# Mutating a nanobody against a Lactobacillales HMA domain-containing protein

Target, an HMA domain-containing protein from Lactobacillales (possibly one domain of it): MQKILAEVKDMYCYHCEEDIVEALEKIDGVLLAGADFKHNRLVLAYDEKRFSKTQLSDIVTSVGFTVTRVLEKP

Starting nanobody, numbered sequentially along the chain: QVQLVEYGGGSVQAGGYLRLSCVASGSTSSIYVVGWYRQAPGKERELVASIQSSGSTSYADSVKGRFTISRDNAKNTVYLQMNSLKPEDTAVYYCAALAIDGEVSFYWGQGTQVTVSS

The predicted pose of the binder on its target:
């Protein structure tokens, strides 16, 4: 199990949180996702055998937002 | 550090209901998301519902319309209301949390058994 903390720009409301979290939690290997629009943060726990951290940026982009920085162990 | 303890498991007949509780203690203000997982015999754990610190929720398709996740921040407790229970809902239910307190941490509860008989 691996964990990611990422910064995401233009996440303005809890509805943005719902979109990002719903998209991530449907992906095989994602254990739990958290989003916090007030701090522009995305936190993820995942199974590295089934999910790669390079997928994160693509998924976030697909729902209309941008990962600006990734911190695996902040 | 965060500790999670589940309550409310038990046996019920199909069509019945149960409410599970996940009580958090320790550095609870650092929690960003709480989820409920279940693991049936011979199967992998699956996420059934999650709730963000903001109150936003997400559900697995298999439980939508039947299960409701909610939060009482004053009690540091997350609930899973399970209605219209089916035998296939039989599993050990686990509470899980992601927290940020300088670093990202993931926590599991010990699990609580739910048994639904026909």

All structures and binding outcomes here are computed predictions, not measurements.

## Design 1: glycine in place of Ser54

With glycine at CDR2 position 54, the design scores about level with the starting nanobody. Ser54 hydrogen-bonds to target Glu17 and rests against target Tyr14, whereas glycine only grazes Tyr14. That hydrogen bond appears dispensable. The starting nanobody remains the current lead.

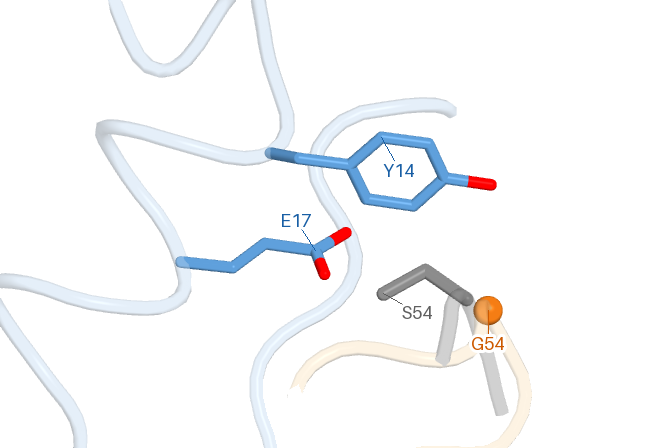
Glycine (orange) in place of Ser54 (gray), with target Tyr14 and Glu17 in blue. Each close-up shows one of several predicted models, with close polar atoms joined by dashes; the description keeps to bonds found in a majority of the models.

## Design 2: threonine in place of Val33

Threonine at CDR1 position 33 leaves predicted binding essentially unchanged and is not kept. Similar to valine in shape, it retains contact with target Leu32 and Gly34 but loses Ala33. Binder Tyr32 gains contacts along target Gly34 to Asp36, which may compensate.

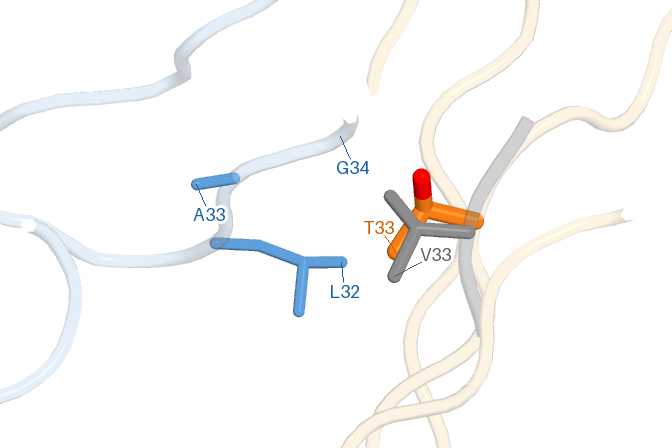
Threonine in place of Val33, beside target Leu32, Ala33 and Gly34.

## Design 3: leucine in place of Gln52

Leucine at CDR2 position 52 is comparable by the score, so the current lead stands. Glutamine hydrogen-bonds to the backbone of target Ala33 and Ala35. Leucine cannot, but it keeps target Val21 and Gly34 and lies against Glu17 and Ala35, apparently an even trade of hydrogen bonding for packing.

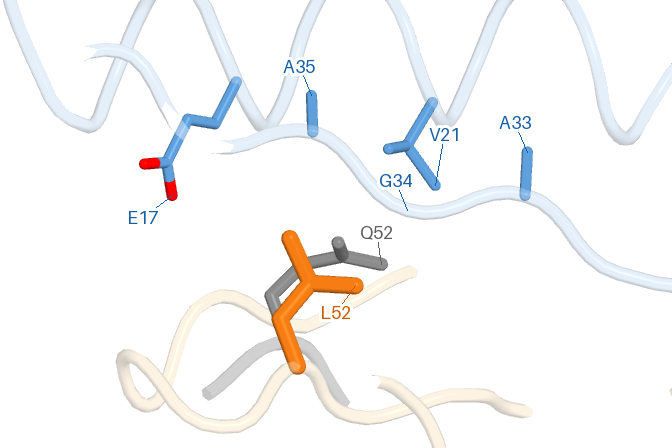
Leucine in place of Gln52, with target Glu17, Val21 and Ala33 to Ala35.

## Design 4: lysine in place of Leu98, aspartate in place of Glu103

These two CDR3 mutations give a far poorer predicted binder and are dropped. No reliable complex emerges. In the current lead, Leu98 sits among target Leu32, Val43, Leu44 and Ala45, while Glu103 only brushes target Pro74. Burying a charge in that nonpolar patch is the likelier cause, though neither mutation is tested alone.

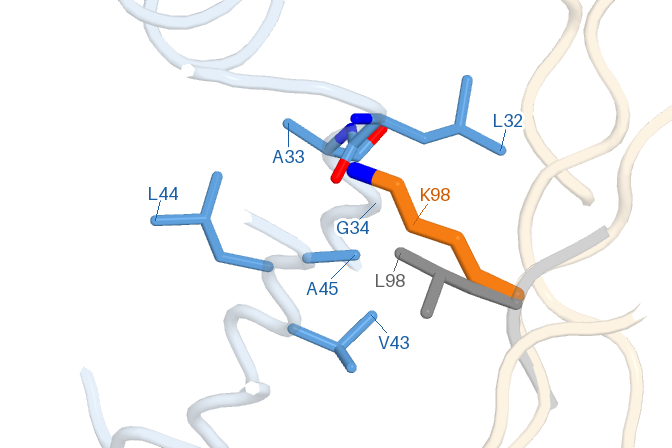
Lysine in place of Leu98, laid onto the earlier design's pose near target Leu32 and Val43 to Ala45.

## Design 5: glutamate in place of Leu98, arginine in place of Phe106

With Glu98 and Arg106 in CDR3, the design is far inferior by the score and is discarded. Its placement on the target is uncertain. The original leucine and phenylalanine share target Leu32 and Ala45, and the ring also covers Met1 and Leu31. This greasy surface probably cannot repay charged groups for the water they must shed.

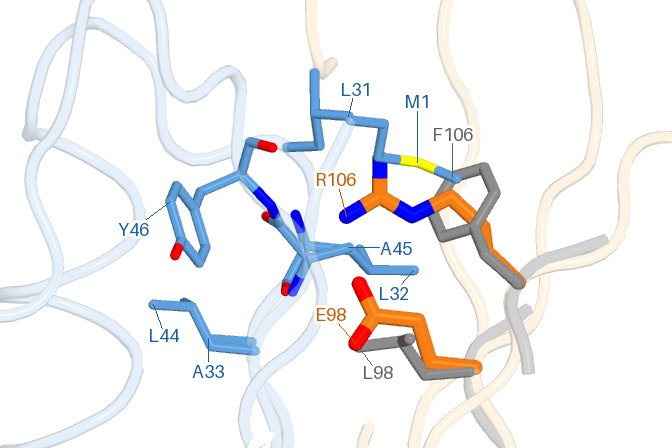
Glutamate in place of Leu98 and arginine in place of Phe106, laid onto the earlier design's pose near target Met1, Leu31, Leu32 and Ala45.

## Design 6: glycine in place of Ser56, phenylalanine in place of Ser58

This CDR2 pair makes a better predicted binder and becomes the current lead. The serines' hydrogen bonds to the target's Tyr14 backbone and Glu25 disappear. Instead, Phe58 lies along the target helix at Glu22, Glu25 and Lys26, whose side-chain carbons can support a ring. Gly56 hardly reaches target Glu18, but the backbone of binder Thr57 now hydrogen-bonds to it. Either mutation, or both, could supply the gain.

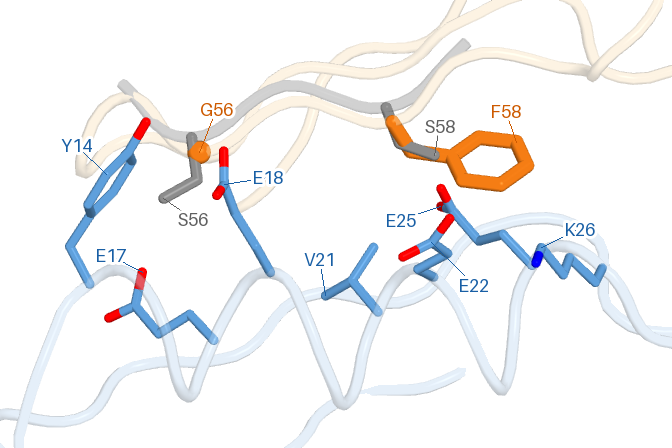
Phenylalanine in place of Ser58 and glycine in place of Ser56, with target Tyr14, Glu18, Glu22, Glu25 and Lys26.

## Design 7: isoleucine in place of Leu98, tyrosine in place of Phe106

Ile98 and Tyr106 in CDR3 are together inferior by the score, and design 6 stays. Both touch the same target residues as before, so their contacts do not explain the drop. Elsewhere, binder Tyr37 gains a hydrogen bond to the target backbone, while binder Gln52 and Phe58 lose target Val21 and Lys26, respectively. The patch may be sensitive to branching or an added hydroxyl.

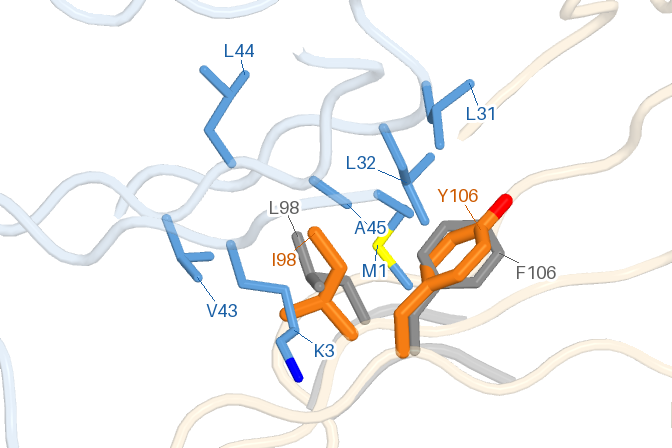
Tyrosine in place of Phe106 and isoleucine in place of Leu98, against target Met1, Leu31, Leu32 and Val43 to Ala45.

## Design 8: lysine in place of Tyr32, phenylalanine in place of Ala96

A far poorer predicted binder results from Lys32 in CDR1 with Phe96 in CDR3, and neither is kept. Lysine forms a salt bridge with target Asp36 but gives up tyrosine's hydrogen bond to target Arg41 and its packing against Val43. Phe96, like alanine, scarcely meets target Leu32, and binder Phe106 loses target Leu31. The missing tyrosine ring or the added bulk at 96 could be responsible.

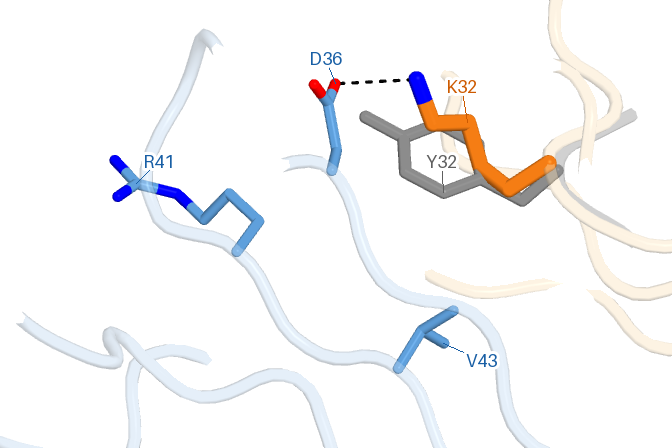
Lysine in place of Tyr32, with target Asp36, Arg41 and Val43.

## Design 9: methionine in place of Ala97

Methionine at CDR3 position 97 makes no clear difference to the score and is not adopted. Both residues only skim target Leu32, so the longer side chain seems to add no useful interface.

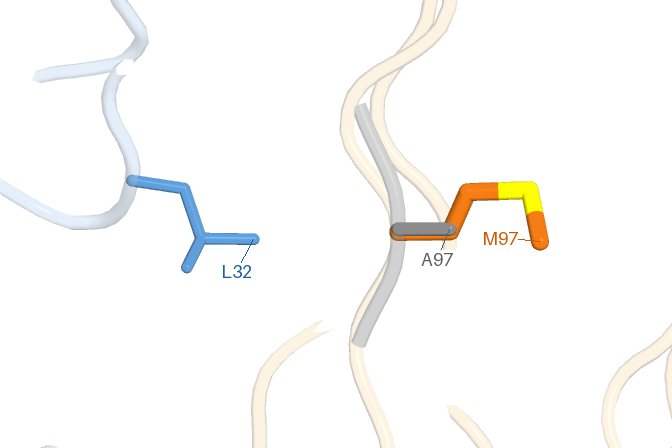
Methionine in place of Ala97, near target Leu32.

## Design 10: serine in place of Gly56, tryptophan in place of Phe106

Restoring Ser56 in CDR2 while adding Trp106 in CDR3 yields a poorer predicted binder than design 6. Tryptophan reaches the same target residues as phenylalanine. Serine again leans on target Glu18, but binder Thr57 loses its backbone hydrogen bond there, and binder Tyr37 loses target Leu32. Glycine's flexibility may matter, or the larger ring may fit less well.

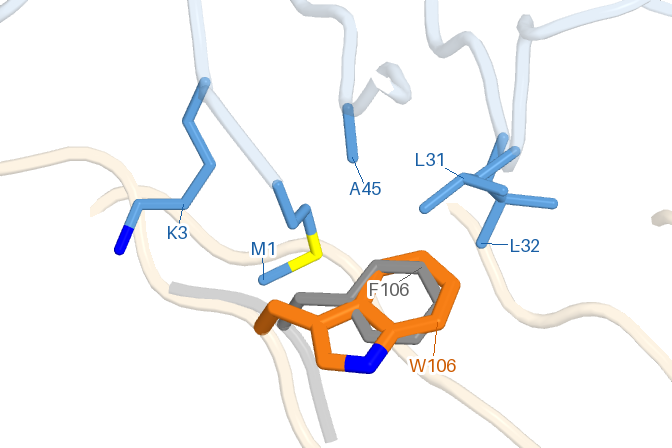
Tryptophan in place of Phe106, with target Met1, Leu31, Leu32 and Ala45.

## Design 11: histidine in place of Phe58, methionine in place of Leu98

By the score, His58 in CDR2 with Met98 in CDR3 is inferior to the current lead. The smaller, more polar histidine keeps target Glu22 and Glu25 but misses Lys26. Methionine retains leucine's partners, yet binder Tyr37, Thr57 and Phe106 each lose a contact. The fit may loosen at either site.

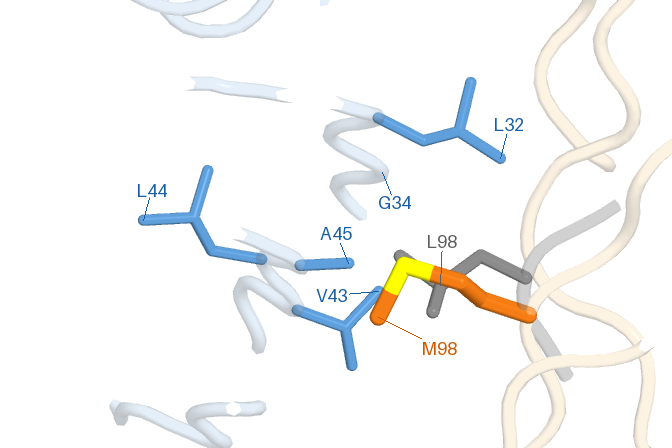
Methionine in place of Leu98, among target Leu32 and Val43 to Ala45.

## Design 12: valine in place of Ala97

Valine at CDR3 position 97 roughly ties with design 6, which remains the current lead. Contact with target Leu32 is still marginal, and small packing changes nearby have no evident net effect. As with methionine, this position appears tolerant.

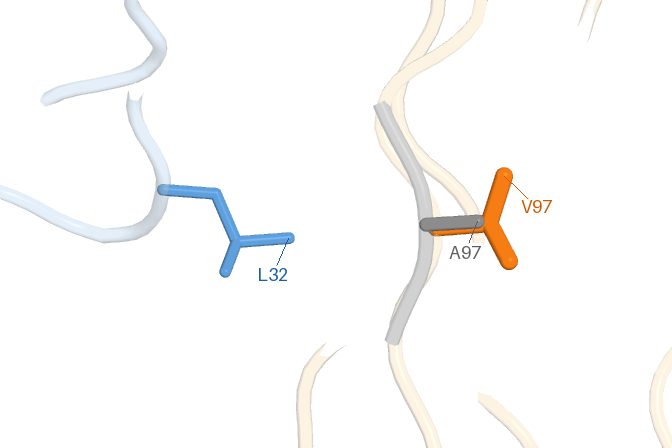
Valine in place of Ala97, near target Leu32.

## Design 13: glutamate in place of Val104

Glutamate at CDR3 position 104 produces a poorer predicted binder and is dropped. Valine sits against target Lys3 and Val43, with its backbone hydrogen-bonded to Lys3. Glutamate makes no lasting contact despite that nearby positive charge, and binder Tyr32 loses its hydrogen bond to target Asp36. Nonpolar packing seems more useful here than an opposite charge.

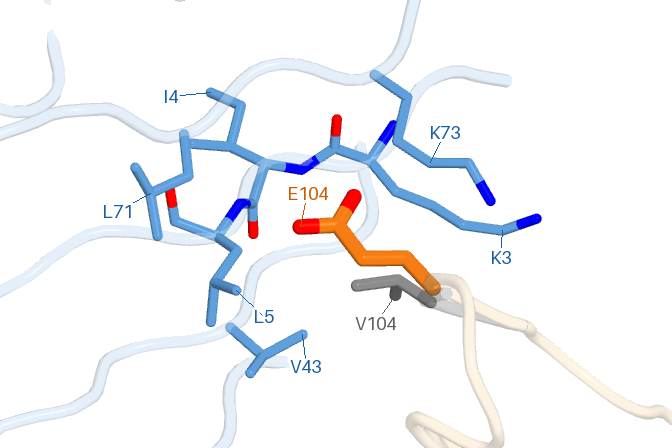
Glutamate in place of Val104, with target Lys3, Leu5 and Val43.

## Design 14: tryptophan in place of both Gln52 and Gly56

The two CDR2 tryptophans leave the design far inferior by the score, and neither carries forward. Both reach target Val21, and Trp56 hydrogen-bonds to target Glu18. However, glutamine's bonds to the target backbone vanish, as does the bond from binder Ser50 to target Glu25. Since design 3 tolerates losing glutamine, crowding by the large rings is the more plausible explanation.

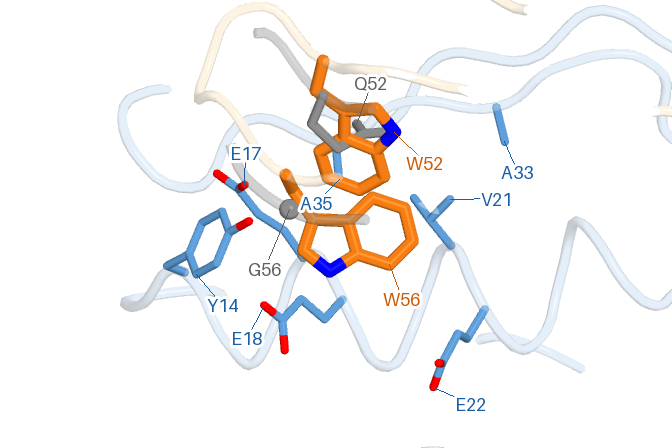
Tryptophan in place of Gln52 and Gly56, with target Glu17, Glu18, Val21 and Ala35.

## Design 15: serine in place of Ile100

Serine at CDR3 position 100 is superior by the score, making this the current lead. Isoleucine touches target Val43, whereas serine only grazes target Leu5, so direct contacts do not explain the gain. Binder Tyr32 loses its hydrogen bond to target Asp36 but settles against target Gly34, Ala35 and Arg41. A smaller residue at 100 may give that ring room.

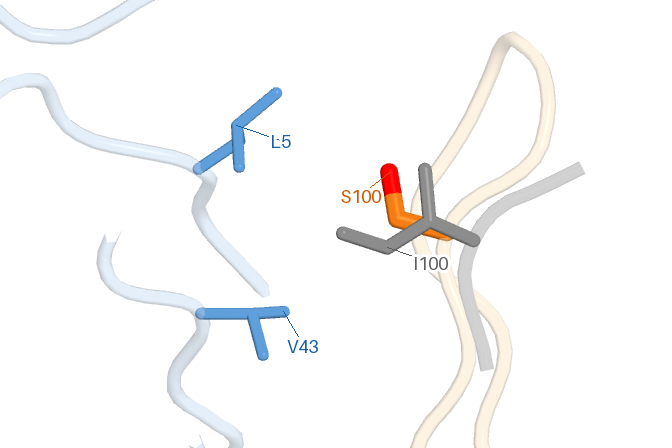
Serine in place of Ile100, near target Leu5 and Val43.

## Design 16: methionine in place of Gly35, arginine in place of Gln52

Combining Met35 in CDR1 with Arg52 in CDR2 gives a far poorer predicted binder than design 15. No dependable binding arrangement is found. In the current lead, Gly35 just reaches target Leu32, and Gln52 fits between target Val21 and the Ala33 to Ala35 strand. Extra bulk at either position, or a buried charge, may prevent that approach.

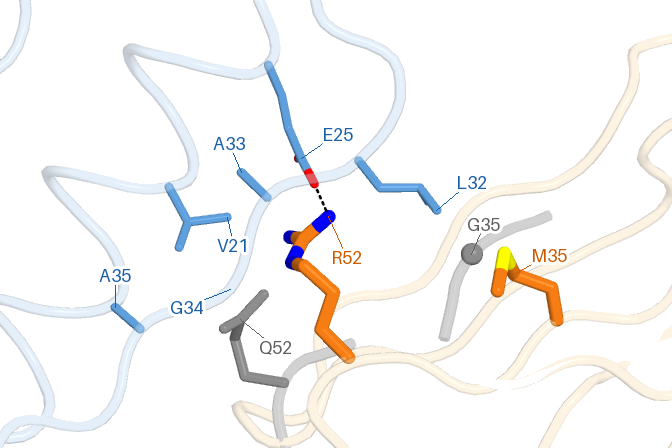
Arginine in place of Gln52 and methionine in place of Gly35, with target Val21, Glu25 and Leu32 to Ala35.

## Design 17: phenylalanine in place of Val104, leucine in place of Phe106

This CDR3 pair is far inferior by the score and is set aside. Phe104 extends beyond valine's partners, target Lys3 and Leu5, to Ile4, Val43 and Pro74. Meanwhile, Leu106 loses target Leu31, and binder Tyr32 gives up its recently gained packing. The broader contact at 104 may shift the binder, or simply fail to offset losing the ring at 106.

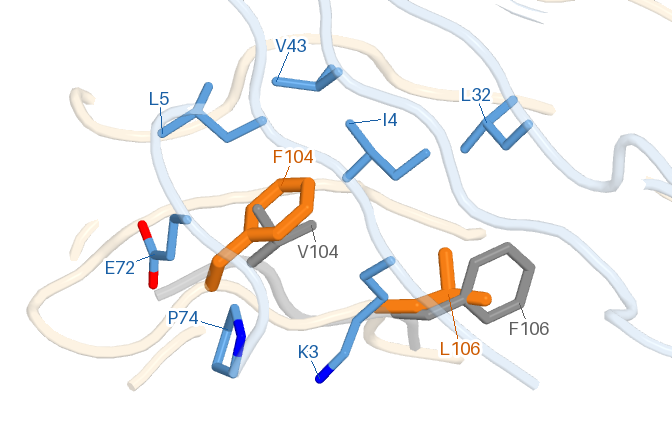
Phenylalanine in place of Val104 and leucine in place of Phe106, with target Lys3 to Leu5, Leu32, Val43 and Pro74.

## Design 18: threonine in place of Val33, arginine in place of Ser53

Thr33 in CDR1 and Arg53 in CDR2 make a better predicted binder, which takes over as the current lead. Ser53 has no stable partner, but arginine forms a salt bridge with target Asp36. Threonine trades valine's packing for a hydrogen bond to the backbone of target Ala33, while binder Gln52 loses its bonds to that strand. Threonine alone is neutral in design 2, which suggests a role for the salt bridge, but the background differs and the mutations may cooperate.

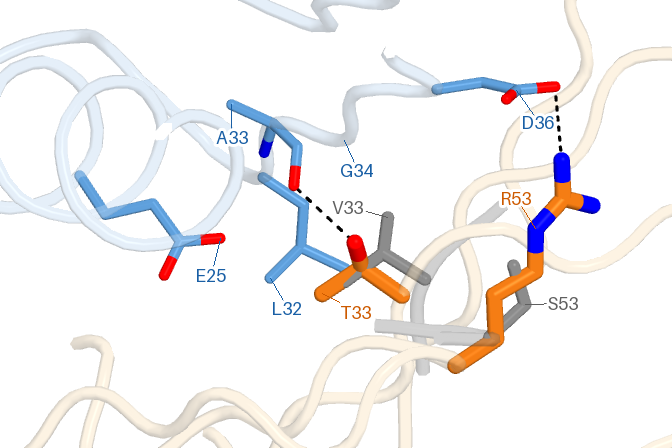
Threonine in place of Val33 and arginine in place of Ser53, with target Leu32 to Gly34 and Asp36.

## Design 19: lysine in place of Arg53, glutamate in place of Gly56

With Lys53 and Glu56 in CDR2, the score holds about steady and the current lead is unchanged. Lysine does not maintain the salt bridge to target Asp36. Glutamate lies against target Tyr14, Glu17 and Glu18, close to the like charge of Glu17, and binder Gln52 gains hydrogen bonds to the target backbone. Gains and losses may cancel.

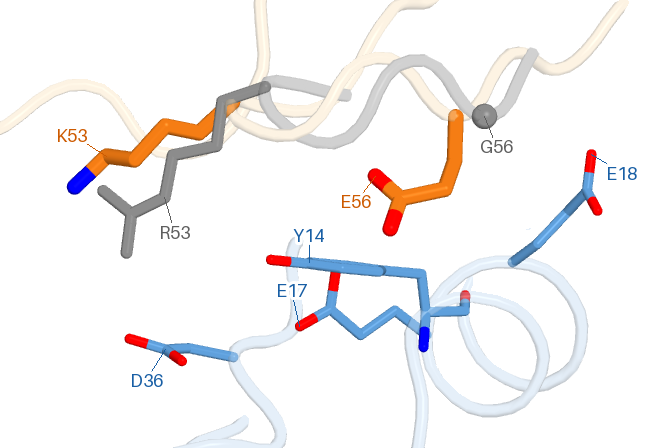
Glutamate in place of Gly56 and lysine in place of Arg53, with target Tyr14, Glu17, Glu18 and Asp36.

## The combined mutations and what the predictions favor

Design 18 is the best overall and a far better predicted binder than the starting nanobody. It carries Thr33, Arg53, Gly56, Phe58 and Ser100, and its interface is modelled with confidence.

Final sequence: QVQLVEYGGGSVQAGGYLRLSCVASGSTSSIYTVGWYRQAPGKERELVASIQRSGGTFYADSVKGRFTISRDNAKNTVYLQMNSLKPEDTAVYYCAALASDGEVSFYWGQGTQVTVSS

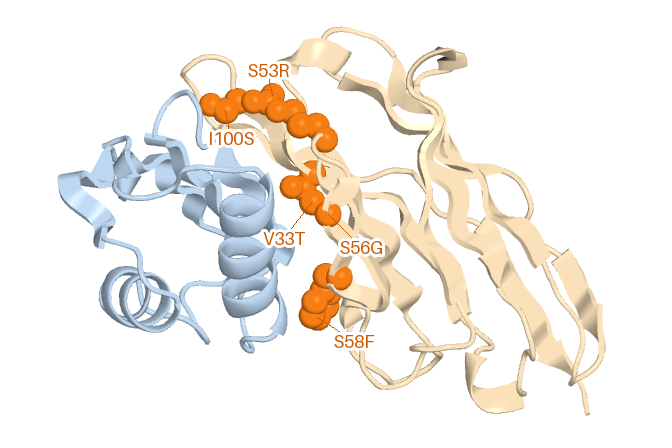
The final complex, with the target pale blue, the binder pale orange and side chains that differ from the start as orange spheres.

The predictions favor a nonpolar center, with binder Leu98 and Phe106 covering the target strands around Leu32, and binder Val104 beside target Lys3, Leu5 and Val43. In the untested framework, Tyr37 and Leu47 border this patch, and Glu44 pairs with target Arg50.

Around that center, they favor aromatic rings at binder positions 32 and 58, lying along the target's Gly34 to Asp36 strand and Glu22 to Lys26 helix, with small residues at binder positions 56 and 100. Polar links complete the interface: binder Thr33, Ser50 and Arg53 meet the target's Ala33 backbone, Glu25 and Asp36, respectively. Binder positions 54 and 97 tolerate the mutations tried.

The predictions disfavor charge at binder positions 98, 104 and 106, even conservative replacements at 98 and 106, and bulky residues at 35, 52 and 96. Apart from glutamate at 104, these warnings rest on paired mutations, so the share of each position remains an inference.